The target is a fibronectin type III domain-containing protein from the Bacteroidota/Chlorobiota group.

Target sequence: MAFLAGCGGAGANGDEDGNGDRDGDEPTAPAAPSGLEGTSLDGAVELTWEAVEEAEEYDVYRDTESGVDASGEPLVEGRSETGYTDDSAENGTTYYYVVTAVGAEGNESDPSGEVEKTPFDEPPSRPE

Starting nanobody, numbered sequentially along the chain: EVQLVESGGGLVQAGGSLRLSCVASGIILSLRSMAWYRQPPGNERDWVATIALFAIRYADSVKGRFTVSRDNAKNTLYLQMNSLEPEDTATYYCWDYNNFIWGQGTLVTVSS

Computed backbone of the complex, before any changes:
């Protein structure tokens, strides 16, 4: 079996997850944000997410189809807060959002979970 | 069970003031985007004010006269209404954008 000092023993092509600490030379992206939630408002979608410890800022991505691609141009970039109001949204159109965290060296995380929101100008009727 | 209960409505003289309350149960109000709406007798509902996480907005007809706020310790949304006019006569409802829940409404009547 291959050498595996300091990590508790895996094979030569073993599981790389949970490898021992590899300090030093490689930059690491922050964790993907979690807890992304959206609220549909009149002509807007309000987003909140949980802070990521290593993040310096966040980028928000939007698309009208599920499977938002965070490799393109973000809807907004460089947010230091853990929320954003998308007031460019059109009532009645369904939008999909993800958020990425960006570290001090500009390294960008994988995207968050995706949320689906449709802004609207008039709430549903009250129940009797 | 999630509920919103409005109170504080009543008859008030034009130029007067009134504070409406919307008490929430089953949700944590500080984490919600909330609104006040009103429905004048025989008319459609009108938006009054929204208190979202990052912004507070008012309809033009009430700016400078009405103030929306919340008291997180009491889980209560408020609408302070000053300089009331007869046109403000309506049933007032609070609305939770996150859960799509209305309150039961509280009637405000402004006499001239």
């Amino acid at each position: 079996m291959a050498f595996l000092a300091g990590c508790g023993g895996a094979g030569a092509n073993g599981d790389e997850d949970g490898n021992g600490d590899r300090d030093g030379d490689e930059p690491t992206a922050p964790a993907a944000p979690s807890g992304l939630e959206g609220t549909s408002l009149d002509g807007a979608v309000e987003l909140t997410w949980e802070a990521v410890e290593e993040a310096e800022e966040y980028d928000v991505y939007r698309d009208t189809e599920s499977g938002v691609d965070a490799s393109g141009e973000p809807l907004v970039e460089g947010r230091s807060e853990t929320g954003y109001t998308d007031d460019s949204a059109e009532n009645g159109t369904t939008y999909y959002y993800v958020v990425t965290a960006v570290g001090a060296e500009g390294n960008e995380s994988d995207p968050s979970g995706e949320v689906e929101k449709t802004p609207f100008d008039e709430p549903p009727s009250r129940p009797e | 069970e999630v509920q919103l209960v409005e109170s504080g409505g009543g008859l008030v003289q034009a130029g007067g003031s009134l504070r409406l309350s919307c008490v929430a149960s089953g949700i944590i109000l500080s984490l919600r985007s909330m609104a006040w709406y009103r429905q004048p007798p025989g008319n459609e509902r009108d938006w009054v004010a929204t208190i979202a996480l990052f912004a507070i907005r008012y309809a033009d007809s009430v700016k400078g006269r009405f103030t929306v706020s919340r008291d997180n310790a009491k889980n209560t949304l408020y609408l302070q209404m000053n300089s009331l006019e007869p046109e403000d006569t309506a049933t007032y409802y609070c609305w939770d954008y996150n859960n799509f829940i209305w309150g039961q409404g509280t009637l405000v009547t402004v006499s001239s």

Nothing here has been measured: the structures and the effects on binding are all computed predictions.

## Step 1: S33L and L53V

Following S33L in CDR1 and L53V in CDR2, predicted binding is reduced relative to the starting design, our first parent. Neither sequence settles into a reliable position on the target, so there are no contacts to explain the drop. The parent stays.

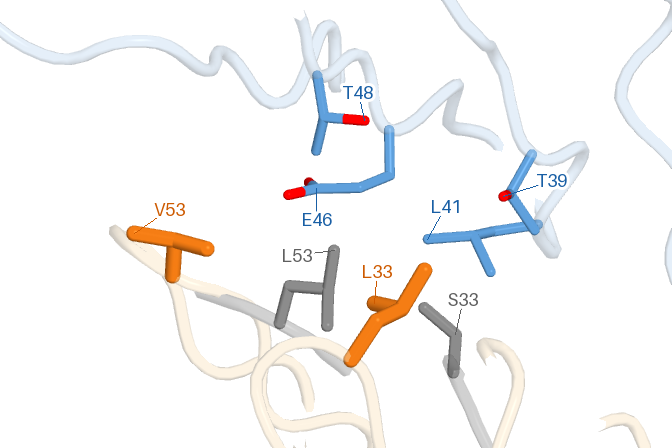
S33L and L53V near target Thr39, Leu41, Glu46 and Thr48, with old side chains gray, new ones orange and target residues blue. In every panel, a dashed line is a polar contact in that particular model; some don't hold up in repeat predictions, and the text doesn't count them.

## Step 2: F54M and F100Y

As for F54M in CDR2 with F100Y in CDR3, the binder ends up binding worse in the model. One replacement trades a ring for a flexible chain and the other adds a hydroxyl. Docking remains uncertain, and both are dropped.

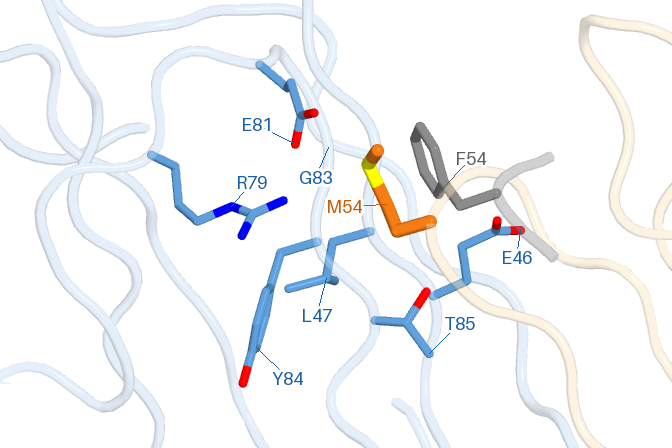
F54M near target Glu46, Glu81 and Tyr84.

## Step 3: A52L and F54Y

Predicted binding strength for the A52L/F54Y variant is lower than for the parent. Both replacements enlarge CDR2 side chains, but again no trustworthy complex emerges to show which one matters.

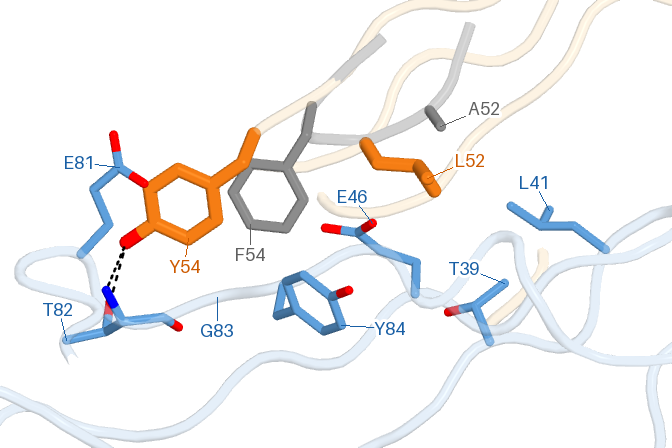
A52L and F54Y near target Leu41, Glu46 and Glu81.

## Step 4: S30G and R57L

If S30G and R57L were made, binding would probably be greatly improved. A well-defined complex appears, with Leu57 in CDR2 resting against target Asp87. Gly30 in CDR1 makes no lasting contact, though glycine could let its loop adopt a different shape. This step alone cannot divide the credit, and the pair becomes the parent.

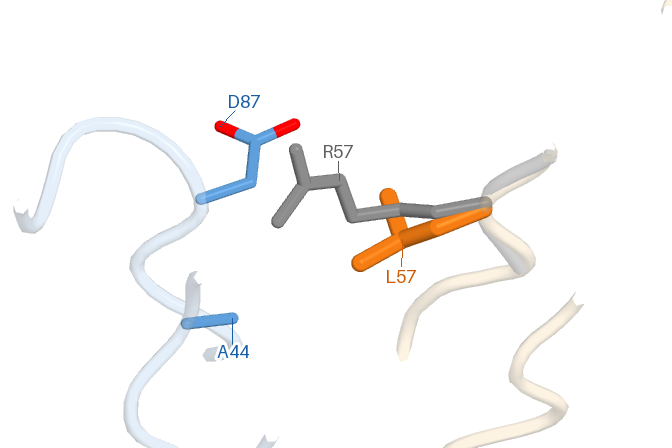
R57L near target Ala44 and Asp87, with the old binder superposed on the new pose.

## Step 5: L57R

Next is the reversal L57R, and predicted binding worsens. You might expect arginine to pair with target Asp87, but it loses that contact and only grazes Asp42. The binder's Tyr37 and Trp47 also let go of target Asp42, despite gains elsewhere around Glu46 and Phe120.

So leucine contributes in its own right and is kept. Since this variant still docks, Gly30 probably helps too.

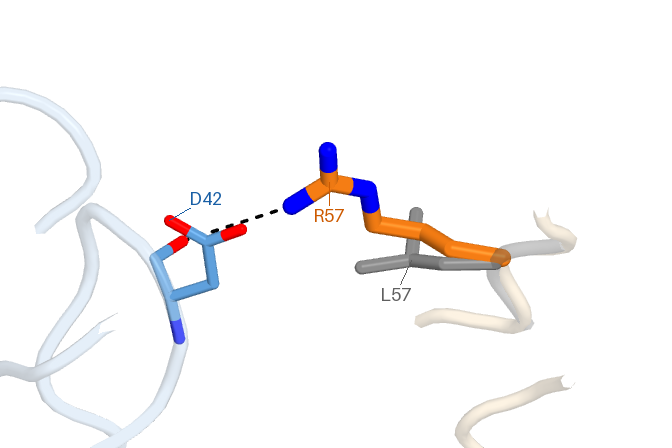
L57R near target Asp42, with the old binder superposed on the new pose.

## Step 6: Y97W

So here's the deal with Y97W in CDR3: it is predicted to bind much worse. Tyr97 lies against target Leu41, Asp42 and Phe120, and tryptophan keeps all three while adding Pro123. The contacts don't explain the loss, a useful reminder that touching more of the target need not mean fitting it better. Tyr97 stays.

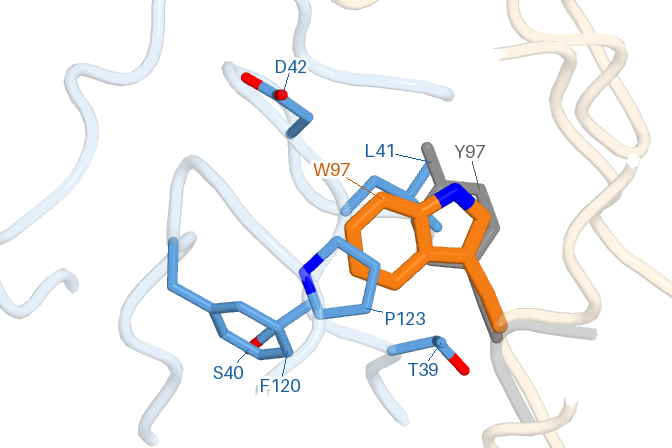
Y97W among target Leu41, Asp42, Phe120 and Pro123.

## Step 7: A55H

Following A55H in CDR2, modelled binding is sharply reduced. Alanine sits against target Thr85, whereas histidine only brushes Thr85 and Glu46. Some contacts form elsewhere, but the binder's Tyr37 and Trp47 lose target Asp42, and its Phe54 loses Glu81. The likely reading is that a ring is too large here and shifts the whole binder, so alanine remains.

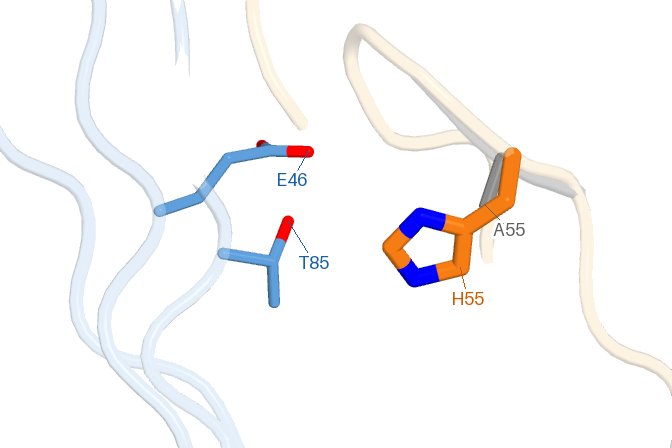
A55H near target Glu46 and Thr85, with the old binder superposed on the new pose.

## Step 8: W95V

As for W95V in CDR3, the binder is expected to bind about as well as before. Tryptophan covers target Pro123 and Pro124, while the smaller valine reaches only Pro123. New contacts may compensate, including binder Tyr97 with target Pro123 and binder Ile101 with target Arg126. With no clear gain, the parent keeps Trp95.

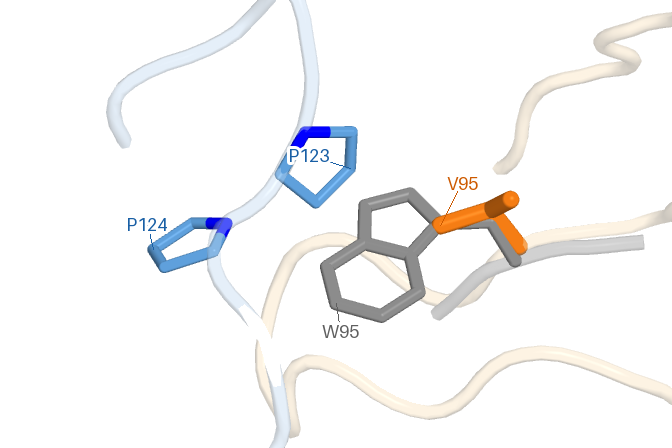
W95V beside target Pro123 and Pro124.

## Step 9: F54L and N98G

Computed binding strength for the F54L/N98G variant is far lower than for the parent. Phe54 had been lying across target Glu81, Gly83 and Tyr84, while Asn98 in CDR3 only skimmed Thr39. The variant no longer docks convincingly. Losing the ring is a plausible cause, but a more flexible CDR3 could also be responsible. Neither replacement is kept.

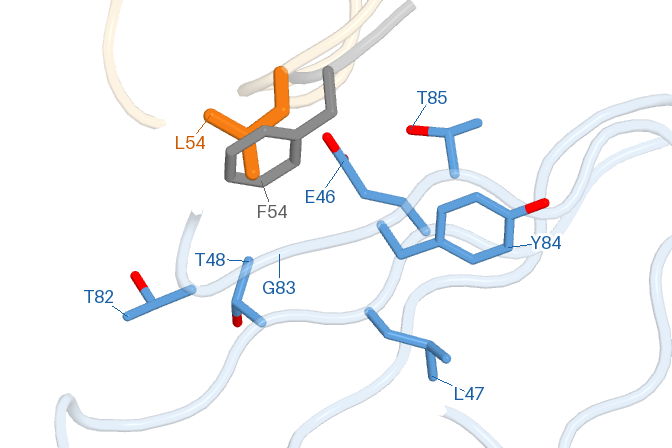
F54L near target Glu46, Gly83 and Tyr84.

## Step 10: F54S

If F54S were made alone, binding would probably be badly compromised. Serine hydrogen-bonds to target Glu46 and Thr85, but gives up the ring's packing on Glu81, Gly83 and Tyr84. Exposed polar groups already bond with water, so the new bonds may repay little of the lost surface coverage. Phe54 stays.

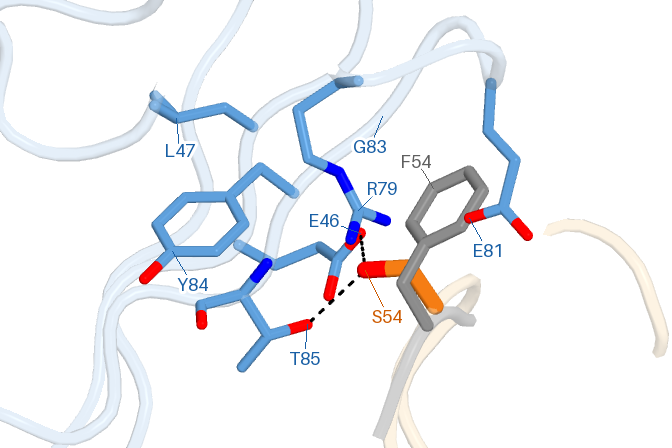
F54S near target Glu46, Glu81, Tyr84 and Thr85.

## Step 11: S33H

This time the replacement is S33H in CDR1, and predicted binding improves. Serine offered a hydrogen bond to target Glu46. Histidine retains it and also packs against Thr39 and Leu41, apparently filling space without sacrificing the polar partner.

Nearby, binder Phe54 gives up target Tyr84 but gains packing and a backbone hydrogen bond with Glu46, and binder Tyr37 settles against target Asp42. His33 joins the parent.

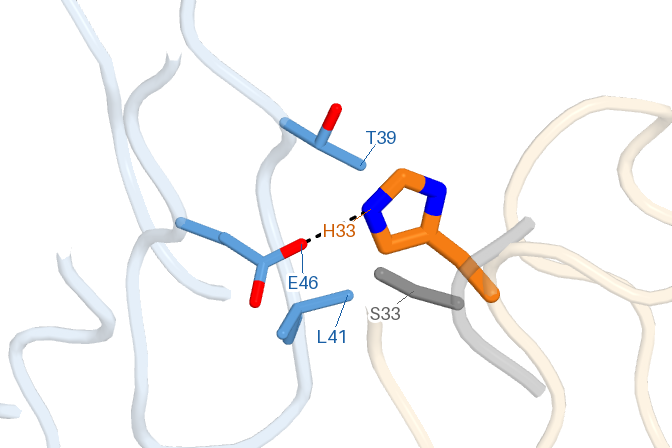
S33H beside target Thr39, Leu41 and Glu46.

## Step 12: F54K and L57K

Here's the deal with F54K plus L57K: the model has it binding far worse. Lysines look reasonable on paper, because Phe54 touches target Glu46 and Glu81, and Leu57 touches Asp87. Yet no dependable complex forms. The replacements can't be separated, but both remove hydrophobic packing that opposite charge seemingly cannot replace. Both are dropped.

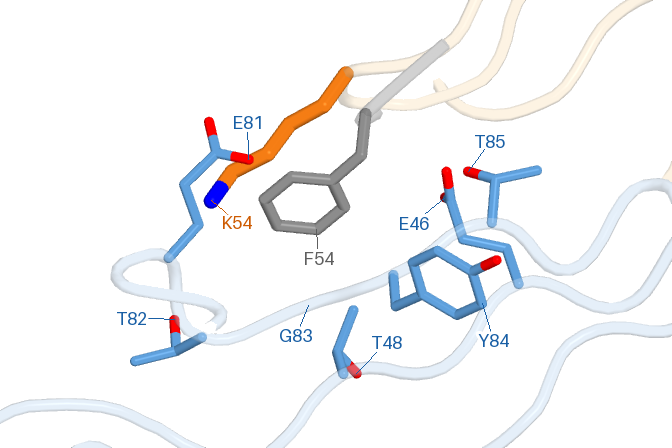
F54K near target Glu46 and Glu81, with the variant superposed on the earlier design's pose.

## Step 13: L57N

Following L57N, predicted binding is greatly reduced. Leucine's contact with target Asp87 goes, along with any reliable docking. Asparagine is close to leucine in size, which suggests that nonpolar character matters here. The parent is unchanged.

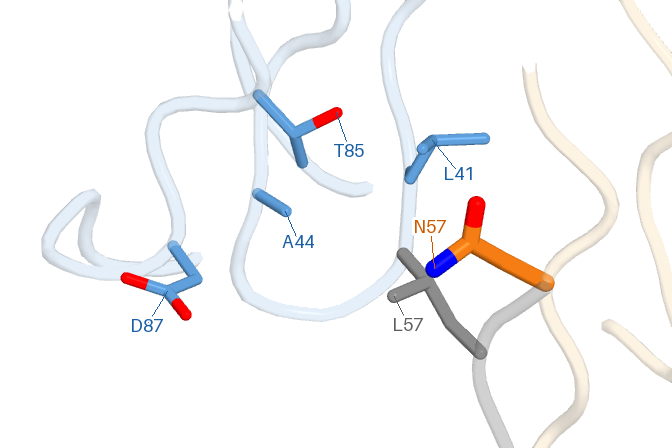
L57N near target Ala44, Thr85 and Asp87.

## Step 14: Y97V

As for Y97V, the binder ends up binding much worse in the prediction. In this parent, Tyr97 packs against target Leu41, Asp42 and Phe120 and hydrogen-bonds to the Asp42 backbone. Valine just grazes Ser40 and Leu41, and is presumably too short to bridge the patch. New hydrogen bonds from the binder's framework to target Pro124 and Arg126 don't make up for it, so tyrosine stays.

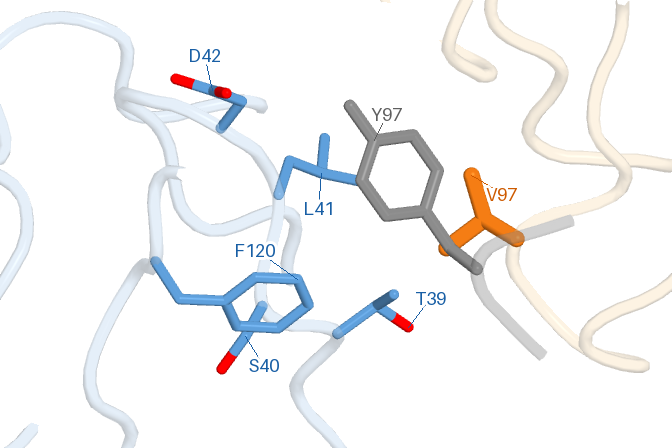
Y97V near target Ser40, Leu41, Asp42 and Phe120.

## Step 15: L53N and Y97W

Expected binding strength for the L53N/Y97W variant is lower than for the parent. Asn53 preserves leucine's packing and backbone bond with target Glu46 and adds another hydrogen bond to it. Trp97 again reaches target Pro123, but lacks tyrosine's bond to the Asp42 backbone.

Step 6 makes tryptophan the likelier culprit. The drop is milder here, but the parent differs too, so Asn53 can't be credited with that. Neither is carried forward.

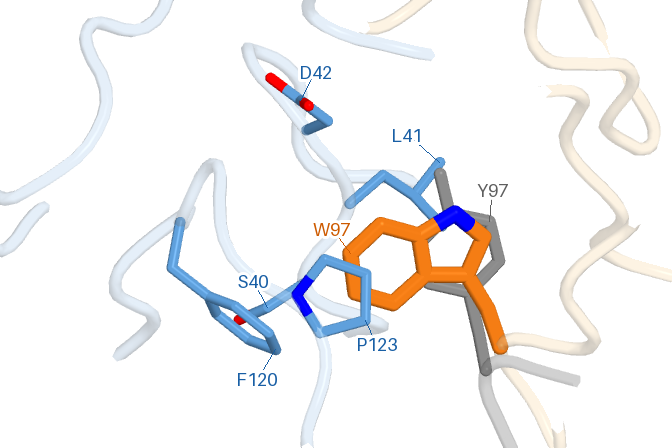
Y97W among target Leu41, Asp42, Phe120 and Pro123.

## Step 16: L57Y

If L57Y were made, binding would probably be severely compromised. Leucine's packing on target Asp87 is lost, and the binder has no clear placement. Taken with arginine and asparagine, this suggests the site wants a side chain that is both compact and nonpolar. Leu57 remains.

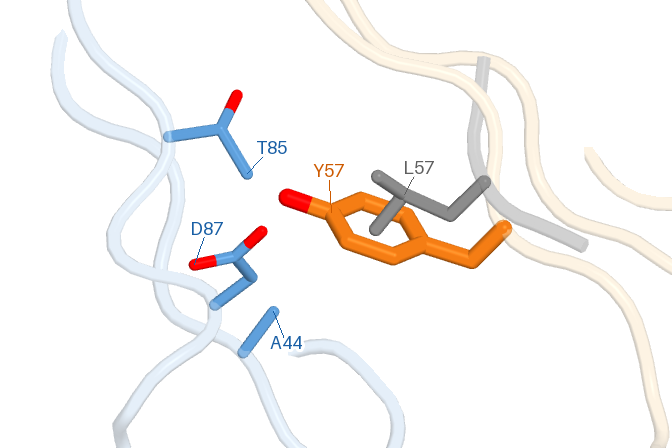
L57Y near target Ala44, Thr85 and Asp87.

## Step 17: N99R

The replacement here is N99R in CDR3, and computed binding improves. Neither side chain makes a persistent contact with the target, so the contacts offer no explanation. Long-range attraction to this acidic target or an effect on loop shape is possible, but both are guesses. Arg99 enters the parent.

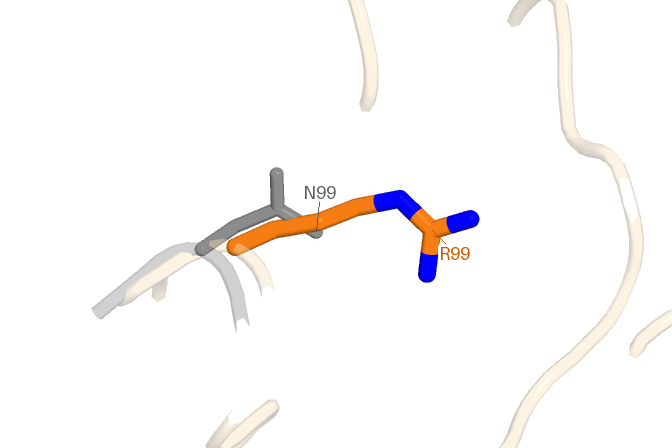
N99R, with no target residue close enough to be drawn.

## Step 18: Y97D

So here's the deal with Y97D: it is predicted to bind far worse. Tyrosine's packing on target Leu41 and Phe120 and its bond to the Asp42 backbone disappear, as does credible docking. Aspartate would put a short, negative side chain beside hydrophobic residues and another acid, which probably suits neither. Tyr97 is retained.

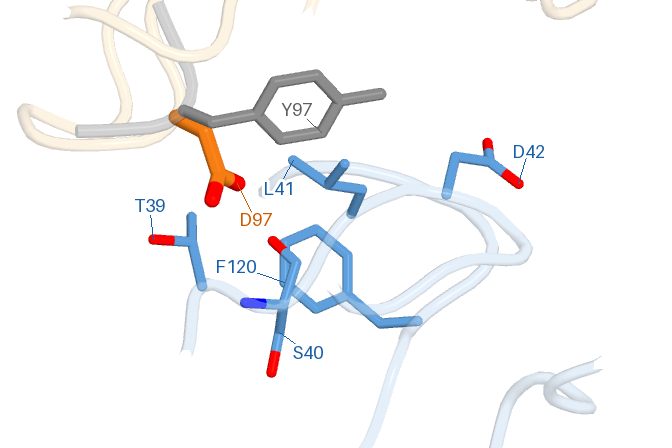
Y97D near target Leu41, Asp42 and Phe120, with the variant superposed on the earlier design's pose.

## Step 19: F54V

Following F54V, modelled binding is reduced. Valine keeps the backbone bond to target Glu46 and the packing on Glu46 and Gly83. It picks up Tyr84 but loses Glu81 and Thr82. A small hydrophobic group seems to do only part of the ring's job, so Phe54 stays.

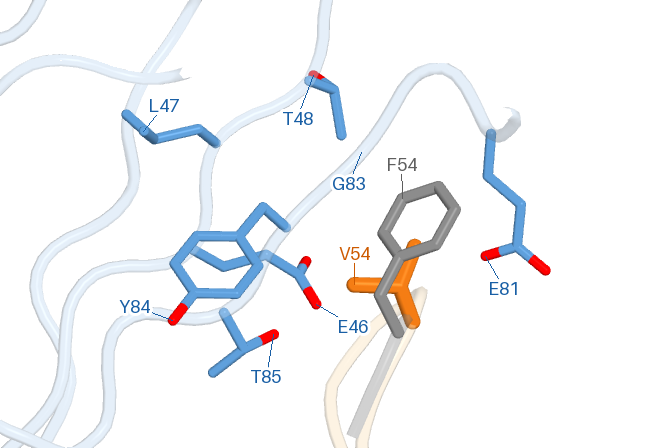
F54V near target Glu46, Glu81, Gly83 and Tyr84.

## What the predictions favor

The best design is the parent from step 17, carrying S30G, S33H, R57L and N99R. It has a confidently modelled interface and is predicted to bind far better than the start.

Final sequence: EVQLVESGGGLVQAGGSLRLSCVASGIILGLRHMAWYRQPPGNERDWVATIALFAILYADSVKGRFTVSRDNAKNTLYLQMNSLEPEDTATYYCWDYNRFIWGQGTLVTVSS

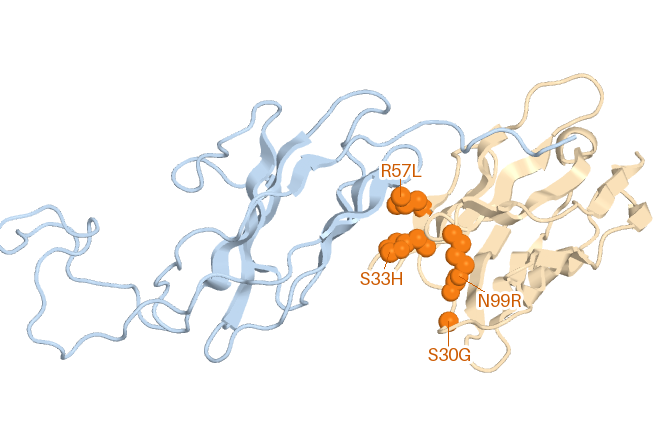
The final complex, with the target pale blue, the binder pale orange and side chains that differ from the start as orange spheres.

Around target Glu46, the predictions favor hydrogen bonding combined with packing. Binder His33 supplies both, and positions 53 and 54 add backbone bonds. In CDR2 they favor phenylalanine at 54 to reach target Glu81 through Gly83, a small alanine at 55 against Thr85, and leucine at 57 against Asp87.

In CDR3, tyrosine at 97 is preferred, spanning target Leu41 and Phe120 while bonding to the Asp42 backbone. Position 95, against target Pro123 and Pro124, accepts tryptophan or valine. The binder's framework takes part too, although it was never varied: Tyr37 and Trp47 hold target Asp42, while Tyr93 and Trp102 meet the Pro123 to Arg126 stretch. Gly30 and Arg99 are worth keeping despite lacking steady contacts.

The models discourage bulk at 55, a smaller side chain at 54, and tryptophan, valine or aspartate at 97. Above all, acidic as this target is, they argue against trading well-fitted hydrophobic packing for a positive charge or an extra hydrogen bond.